# Mutating a nanobody against a Leptospiraceae ferredoxin subunit

The target was the non-heme iron oxygenase ferredoxin subunit from a Leptospiraceae bacterium.

Target sequence: MSFIKVAKTSDVSENRMTCVNTRHGRIALTRIGDELFAFENTCTHDDGSLDGGEIQGETVSCPRHGALFNIRTGAVERMPATEPIEVFEVRVSGEDIEIKID

Starting nanobody, numbered sequentially along the chain: QVQLQESGGGLVQAGGSLRLSCAASGTIDRILVMGWYRQAPGKEREFVAAITNFGRTNYADSVKGRFTISRDNAKNTVYLQMNSLKPEDTAVYYCAVRVRSLSTGRSTAYWGQGTQVTVSS

Predicted structure:
């Protein structure tokens, strides 16, 4: 079990991606209501980033071909992607957002 | 590599129940997410349900309230309890898992071969 600091709570806004680079890859963070989400910032269709995609409800879109991923579980909700993205367990420690890697 | 074995499919009357199972075996480092998809004849494969290794779940709207996904981490097995089945639930159900390799840090999805569920009126 390994939680790592990735951002401050003040860095994350409602329904917007805050993207960070880690040694484990590109990670996106968002807030929906009182809940924080962390997910792989990579579309599994073409391996490009999800930057420029839209968060609606609990989904994120890939801006290039419109794949949809559920940010709670990583599941694919719309083609052309066929593989889920990784999602991460999140905790807040003081003002820090940490995610579980490993 | 990872092998997936689905079971529990079959023929059932509308209103009935079935429980699907999918056991993962082989070289399994870390299962990140397990889920179910389905494909009816002439249609694209669609999402049904998923569960993460830390307990988050989501469901397709068409099955919410009727289907429940669960997992047994000790057995690397995911379950789909399907209640109040309808003829439109008829499909081949596929198990999918995403596994992280601890040696490379990369993750890969694996798919089962599918199990037929047929719901008659």
């Amino acid at each position: 079990m390994s939680f790592i600091k990735v951002a401050k709570t003040s860095d994350v806004s409602e329904n917007r991606m805050t993207c960070v680079n880690t040694r484990h890859g590109r990670i996106a963070l968002t807030r929906i209501g009182d809940e924080l989400f962390a997910f792989e910032n990579t579309c599994t269709h073409d391996d490009g980033s999800l930057d420029g995609g839209e968060i609606q409800g609990e989904t994120v879109s890939c801006p290039r071909h419109g794949a949809l991923f559920n940010i709670r579980t990583g599941a694919v909700e719309r083609m052309p992607a066929t593989e889920p993205i990784e999602v991460f367990e999140v905790r807040v420690s003081g003002e820090d957002i940490e995610i579980k890697i490993d | 590599q990872v092998q997936l074995q689905e079971s529990g499919g079959g023929l059932v009357q509308a209103g009935g129940s079935l429980r699907l199972s999918c056991a993962a075996s082989g070289t399994i480092d870390r299962i990140l997410v397990m889920g179910w998809y389905r494909q009816a004849p002439g249609k694209e494969r669609e999402f049904v349900a998923a569960i993460t290794n830390f307990g988050r779940t989501n469901y397709a709207d068409s099955v919410k309230g009727r289907f429940t996904i669960s997992r047994d981490n000790a057995k690397n097995t995911v379950y789909l309890q399907m209640n109040s089945l309808k003829p439109e639930d008829t499909a081949v159900y596929y198990c999918a898992v995403r596994v992280r390799s601890l040696s490379t840090g990369r993750s890969t999805a694996y798919w089962g071969q599918g199990t037929q569920v047929t719901v008659s009126s």

All structures and binding changes here were predicted by computation, and none was observed experimentally.

## Round 1: A50L

The binder's A50, in CDR2, sat against T73 in a target loop. The complex bearing A50L was predicted to be far looser than with the incumbent, the starting design. The variant could not be placed reliably, perhaps because a gap that fitted a methyl group had no room for leucine.

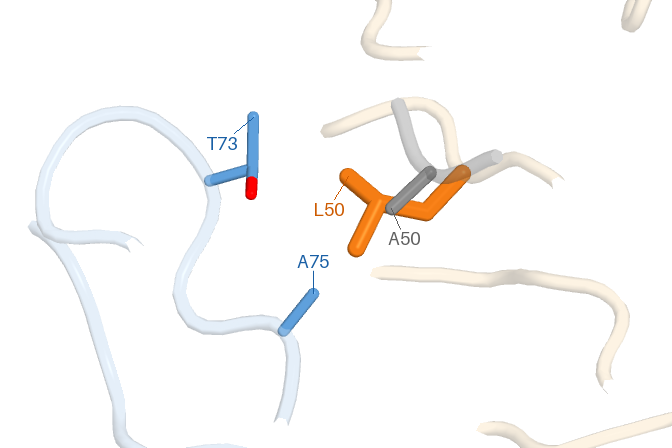
A50L near target T73 and A75, with the old side chain gray, the new one orange and target residues blue. Throughout, dashed lines are the polar contacts of just the one model drawn; a bond that most other predictions lack is treated as absent in the text.

## Round 2: R98G

In CDR3, R98 formed a salt bridge with target E40, lay against P84 and hydrogen-bonded to its backbone. The R98G variant was predicted to bind much less tightly than the incumbent. Its orientation was uncertain, but glycine offered no side chain for these contacts and may also have loosened the loop.

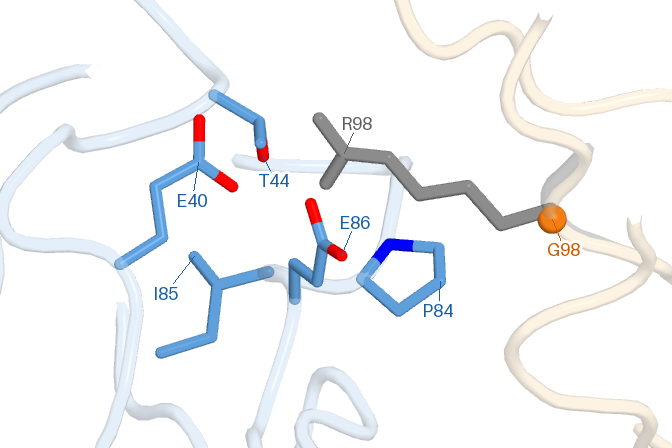
R98G laid onto the earlier pose, near target E40, P84 and E86.

## Round 3: R30N

R30, in CDR1, touched the target's C-terminal D102. Judged against the incumbent, R30N conferred greatly diminished predicted binding, with no dependable pose. Shorter and neutral, asparagine was probably a poor partner for this acidic chain end.

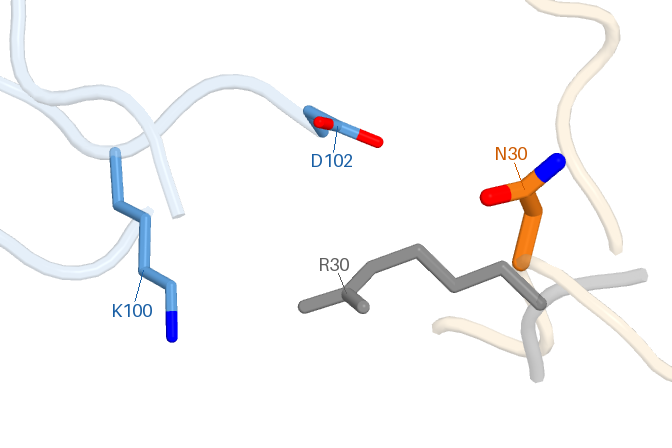
R30N laid onto the earlier pose, near target K100 and D102.

## Round 4: R30L + R98A

This round replaced both arginines, R30 beside target D102 and R98 beside E40 and P84. With R30L + R98A, predicted binding fell steeply and the docking became uncertain. Losing positive charge opposite an acidic surface was a plausible cause, though neither mutation's share could be separated.

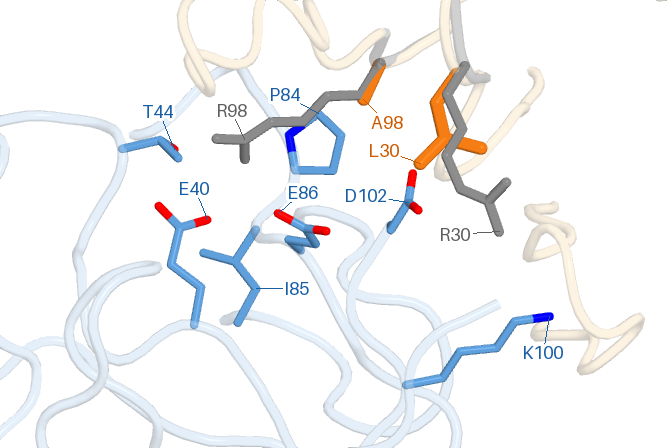
R30L + R98A laid onto the earlier pose, near target E40, P84 and D102.

## Round 5: L32I + F54L

L32 in CDR1 rested on target E86, while F54 in CDR2 covered V87, F88 and E89. The complex bearing L32I + F54L was likely looser than with the incumbent, and its geometry was unresolved. Both mutations preserved hydrophobicity, so shape may have mattered, through either the shifted branch at 32 or the missing ring at 54.

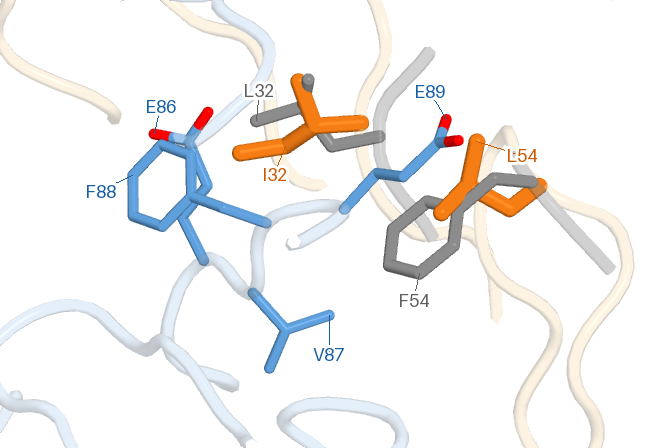
L32I + F54L near target E86, V87, F88 and E89.

## Round 6: L32R + A50G

Here the binder's L32, against target E86, changed together with A50, against T73. The L32R + A50G variant was expected to bind far less tightly than the incumbent. No trustworthy pose emerged to show whether arginine reached E86. Its bulk, or the loss of the methyl at 50, could have been responsible.

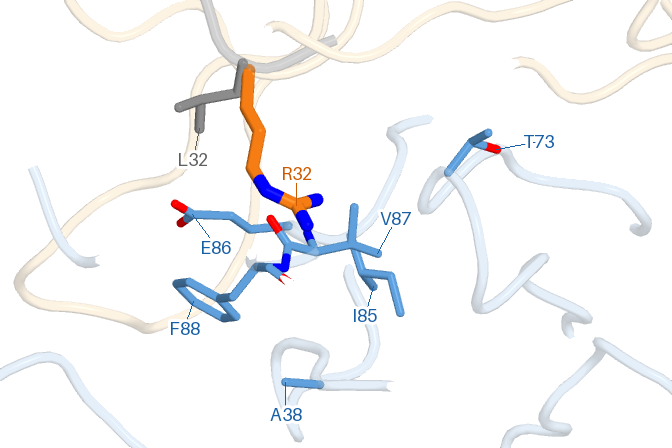
L32R laid onto the earlier pose, near target I85, E86, V87 and F88.

## Round 7: F54N

F54N put a small amide in place of the ring lying across target V87, F88 and E89. Relative to the incumbent, it sharply reduced predicted binding. The binder had no well-defined position, consistent with the loss of an important nonpolar contact.

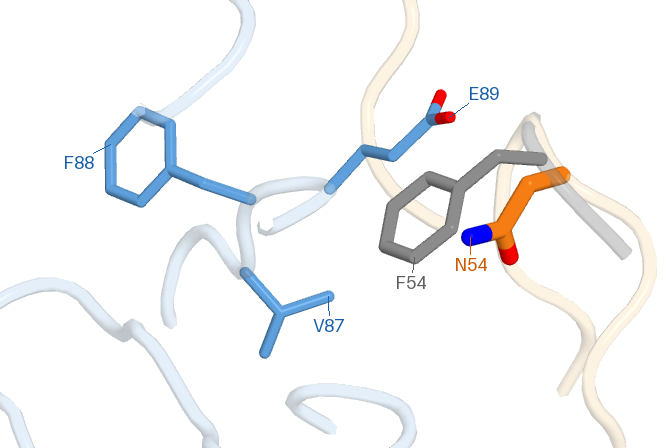
F54N near target V87, F88 and E89.

## Round 8: F54S

Serine was tried next at the same binder position, opposite target V87 to E89. With F54S, computed binding dropped a long way, again without a settled pose. Like asparagine, serine was probably too small and polar to cover this patch.

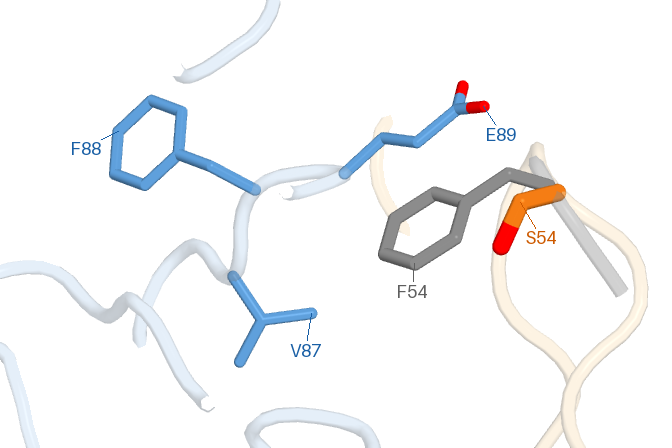
F54S laid onto the earlier pose, near target V87, F88 and E89.

## Round 9: V33A + R98F

V33 in CDR1 and R98 both touched target P84, and R98 also paired with E40. The complex bearing V33A + R98F was predicted to be far tighter than with the incumbent, and this design took its place.

F98 lay against target A75 and P84, while A33 only grazed T73. The binder's R100 picked up the salt bridge to E40, R30 gained one to E86, and framework F47 reached E77, although A109 lost its packing against E83. The ring probably suited the nonpolar alanine and proline surface, with the smaller A33 perhaps making room. Neither mutation was tested alone, so the credit belonged to the pair.

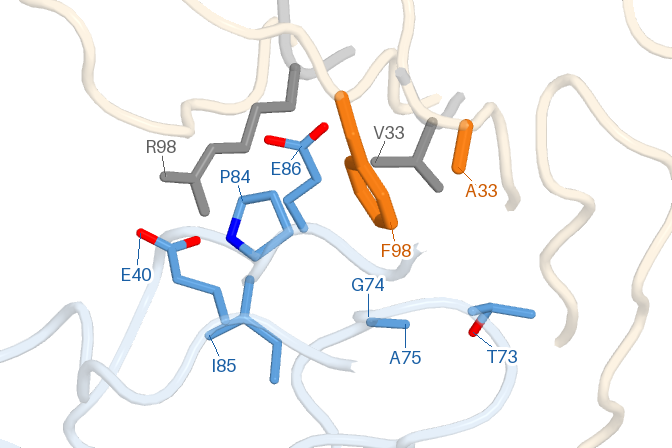
V33A + R98F near target E40, T73, A75 and P84.

## Round 10: S107D

S107, in CDR3, hydrogen-bonded to target E40 and touched P84. The S107D variant was predicted to bind much less tightly than the new incumbent. Its placement was unreliable, but replacing a hydroxyl with a carboxylate beside E40 would probably have turned a hydrogen bond into repulsion.

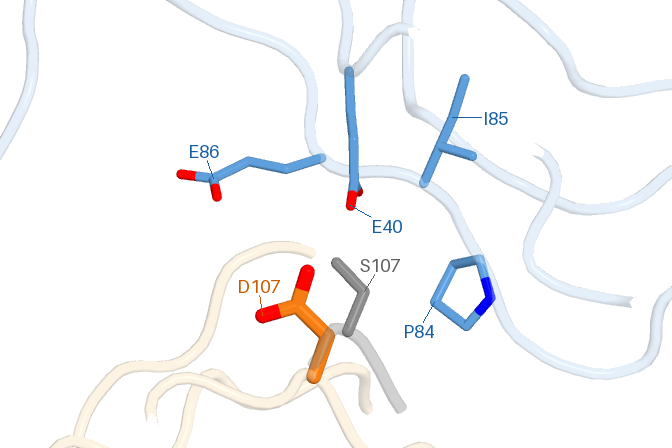
S107D laid onto the earlier pose, near target E40, P84 and E86.

## Round 11: R56L

In CDR2, R56 made a salt bridge to target E35, hydrogen-bonded to the L36 backbone and lay against F37 and the like-charged R72. Judged against the incumbent, R56L conferred improved predicted binding and was carried forward. Leucine kept only the contact with R72. Relief of repulsion between the arginines apparently outweighed the lost polar interactions.

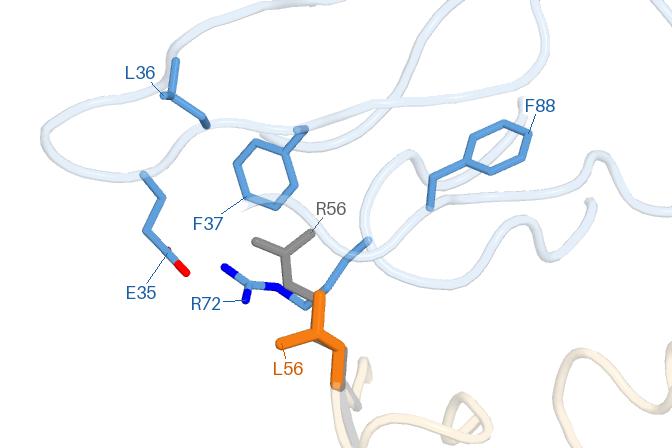
R56L near target E35, L36, F37 and R72.

## Round 12: F54H

F54H put an imidazole where the binder's phenyl ring met target V87, F88 and E89. Predicted binding went down heavily, and no clear pose was found. Aromaticity alone seemed insufficient, histidine being smaller and more polar than phenylalanine.

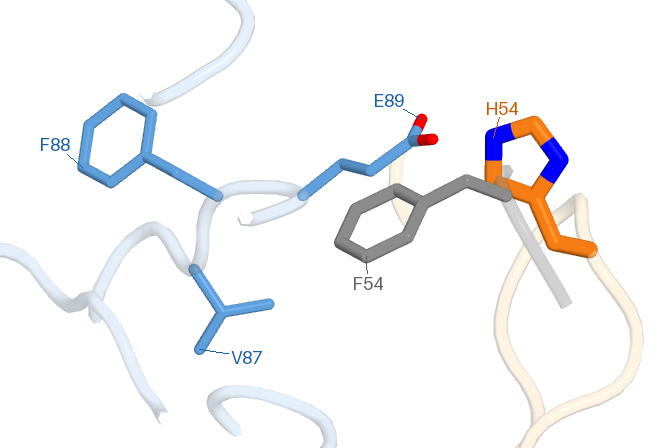
F54H near target V87, F88 and E89.

## Round 13: F98L

The binder's F98 spanned target A75 and P84. The complex bearing F98L was likely much looser than with the incumbent, and its arrangement was uncertain. Since leucine is also hydrophobic, the result suggested that the ring's breadth and flat face mattered in this background.

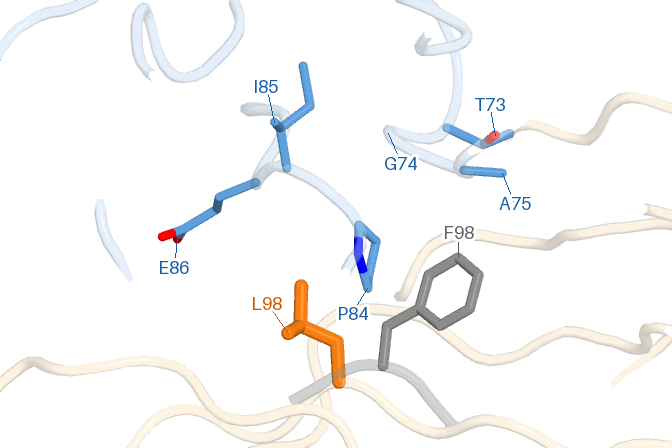
F98L near target T73, A75 and P84.

## Round 14: N58S

N58, in CDR2, touched target N70 and T73 and hydrogen-bonded to T73 and E77. The N58S variant was predicted to bind more tightly than the incumbent and replaced it. Serine retained the packing and hydrogen bond with T73, and the binder's L56 now reached target F37. The shorter side chain may have let CDR2 settle more comfortably, despite giving up N70 and E77.

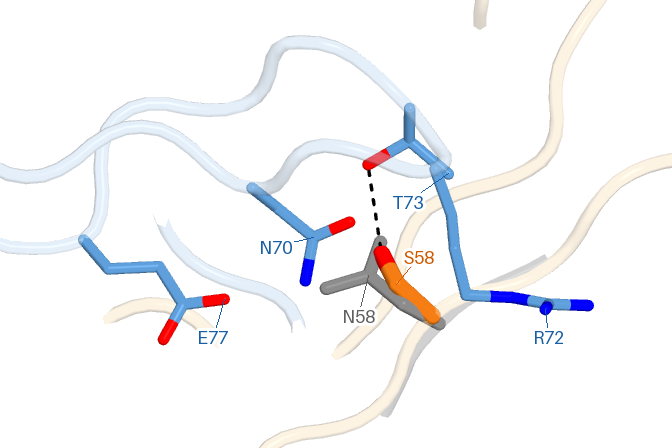
N58S near target N70, R72, T73 and E77.

## Round 15: A33T + T108L

The binder's A33 lightly brushed target T73, and T108 in CDR3 hydrogen-bonded to E83. Against the incumbent, A33T + T108L greatly weakened predicted binding.

T33 gained a hydrogen bond to the T73 backbone, but L108 hardly met E83. The binder's R100 and S107 lost their bonds to E40, and T57 lost its backbone hydrogen bond to R72. Added bulk at either position may have shifted the binder.

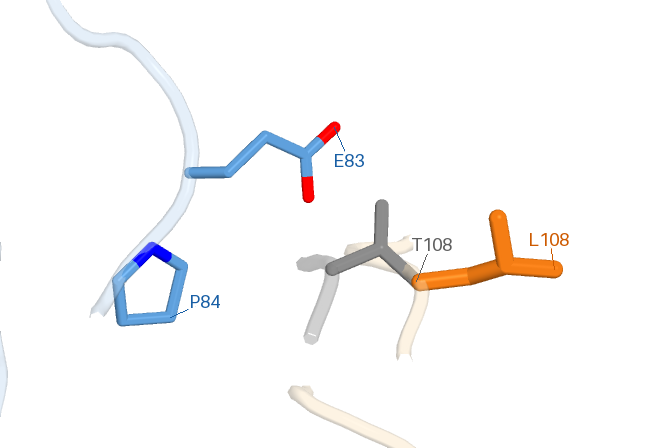
T108L near target E83 and P84.

## Round 16: T57S

T57, in CDR2, hydrogen-bonded through its backbone to target R72. With T57S, predicted binding stayed about level, and the incumbent was kept. The bond survived, as expected for an interaction that did not use threonine's methyl group.

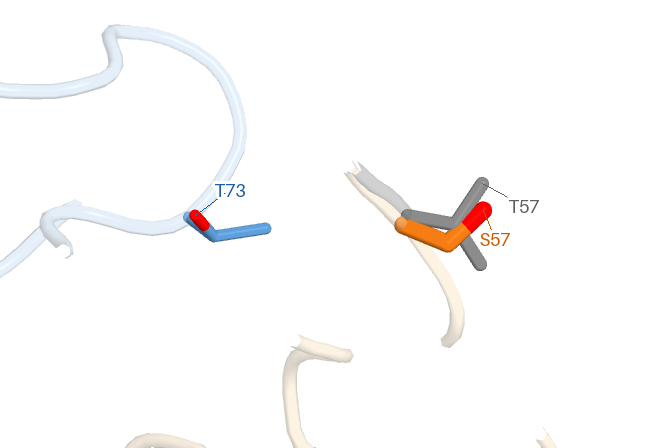
T57S near target T73.

## Round 17: F54H

Histidine was tried again opposite target V87, F88 and E89, now in a binder carrying S58. The complex bearing F54H was predicted to be far looser than with the incumbent. H54 held no persistent contact, and the binder also lost its packing from L32 to E86, A50 to T73 and L56 to F37. F54 thus seemed to steady the surrounding interface as well.

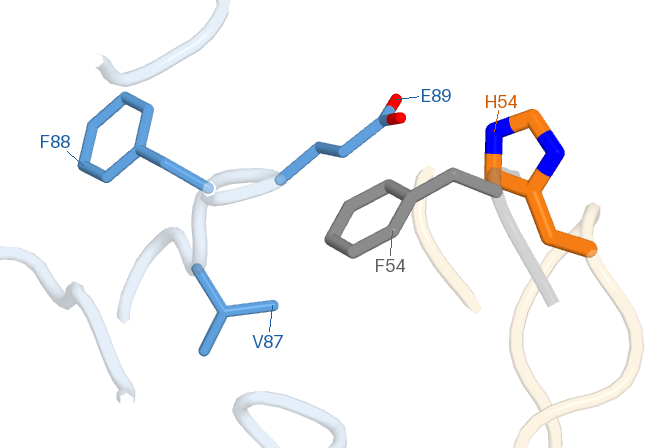
F54H near target V87, F88 and E89.

## Round 18: R100E

R100, in CDR3, formed salt bridges with target E40 and E86. The R100E variant was expected to bind far less tightly than the incumbent. Glutamate sat near the like charges of E86 and D102, and the binder's contacts from L56 to F37, T57 to R72 and S107 to E40 disappeared. Repulsion probably disturbed the fit well beyond the mutated site.

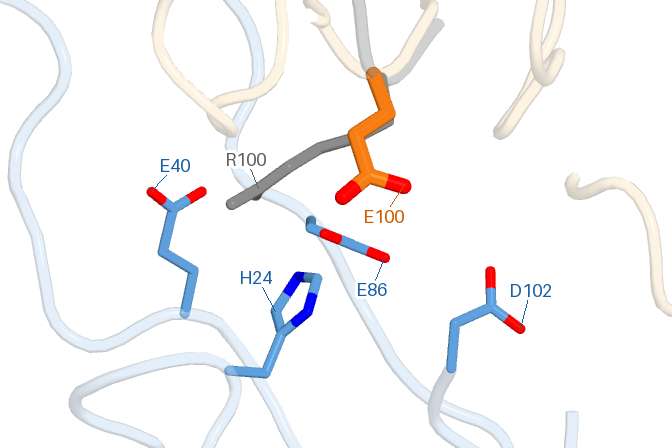
R100E near target H24, E40, E86 and D102.

## Round 19: T108S

T108S removed the methyl from the binder threonine that hydrogen-bonded to target E83. It conferred essentially no change in predicted binding, and the incumbent stayed. S108 only skimmed E83 and P84, suggesting that the hydrogen bond contributed little and that its loss alone did not explain round 15.

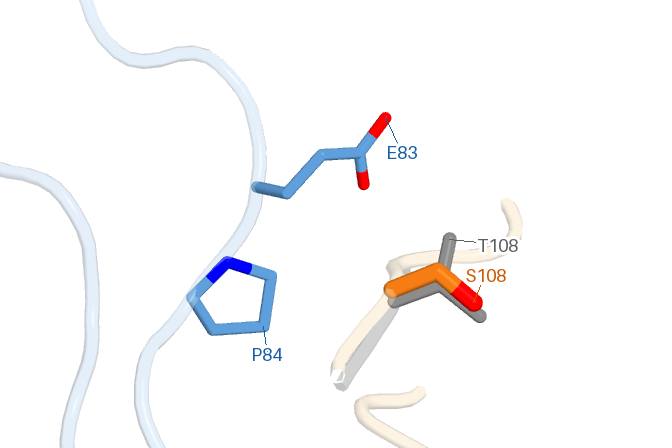
T108S near target E83 and P84.

## The overall best design

The best design came from round 14 and carried V33A + R56L + N58S + R98F. It was predicted to bind far better than the start, with a confidently modelled interface.

Final sequence: QVQLQESGGGLVQAGGSLRLSCAASGTIDRILAMGWYRQAPGKEREFVAAITNFGLTSYADSVKGRFTISRDNAKNTVYLQMNSLKPEDTAVYYCAVFVRSLSTGRSTAYWGQGTQVTVSS

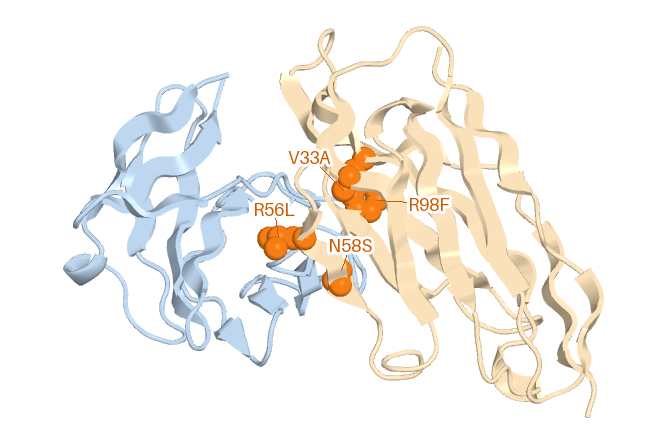
The final complex, with the target pale blue, the binder pale orange and the side chains that differ from the start as orange spheres.

## What this target wants from a binder

The predictions favored phenylalanine at two binder positions: 54, across target V87 to E89, and 98, over A75 and P84 in combination with A33. Smaller or more polar replacements fared poorly.

They also favored positive charge facing the target's acidic residues, with R30 beside E86 and D102 and R100 between E40 and E86. S107 supplied a neutral hydrogen-bond donor to E40. Beside target R72, however, leucine at 56 was preferred to arginine.

Around target T73, the predictions favored small side chains, namely A50, S58 and probably A33. Serine could replace threonine at 57 or 108 with little predicted effect. Binder L32, Y37, F47, T52, R106 and A109 also made contacts, but their individual importance was not established.

The changes to avoid, by these predictions, were acidic residues at 100 or 107, extra bulk at 50, a short neutral residue at 30, and the loss of either phenylalanine.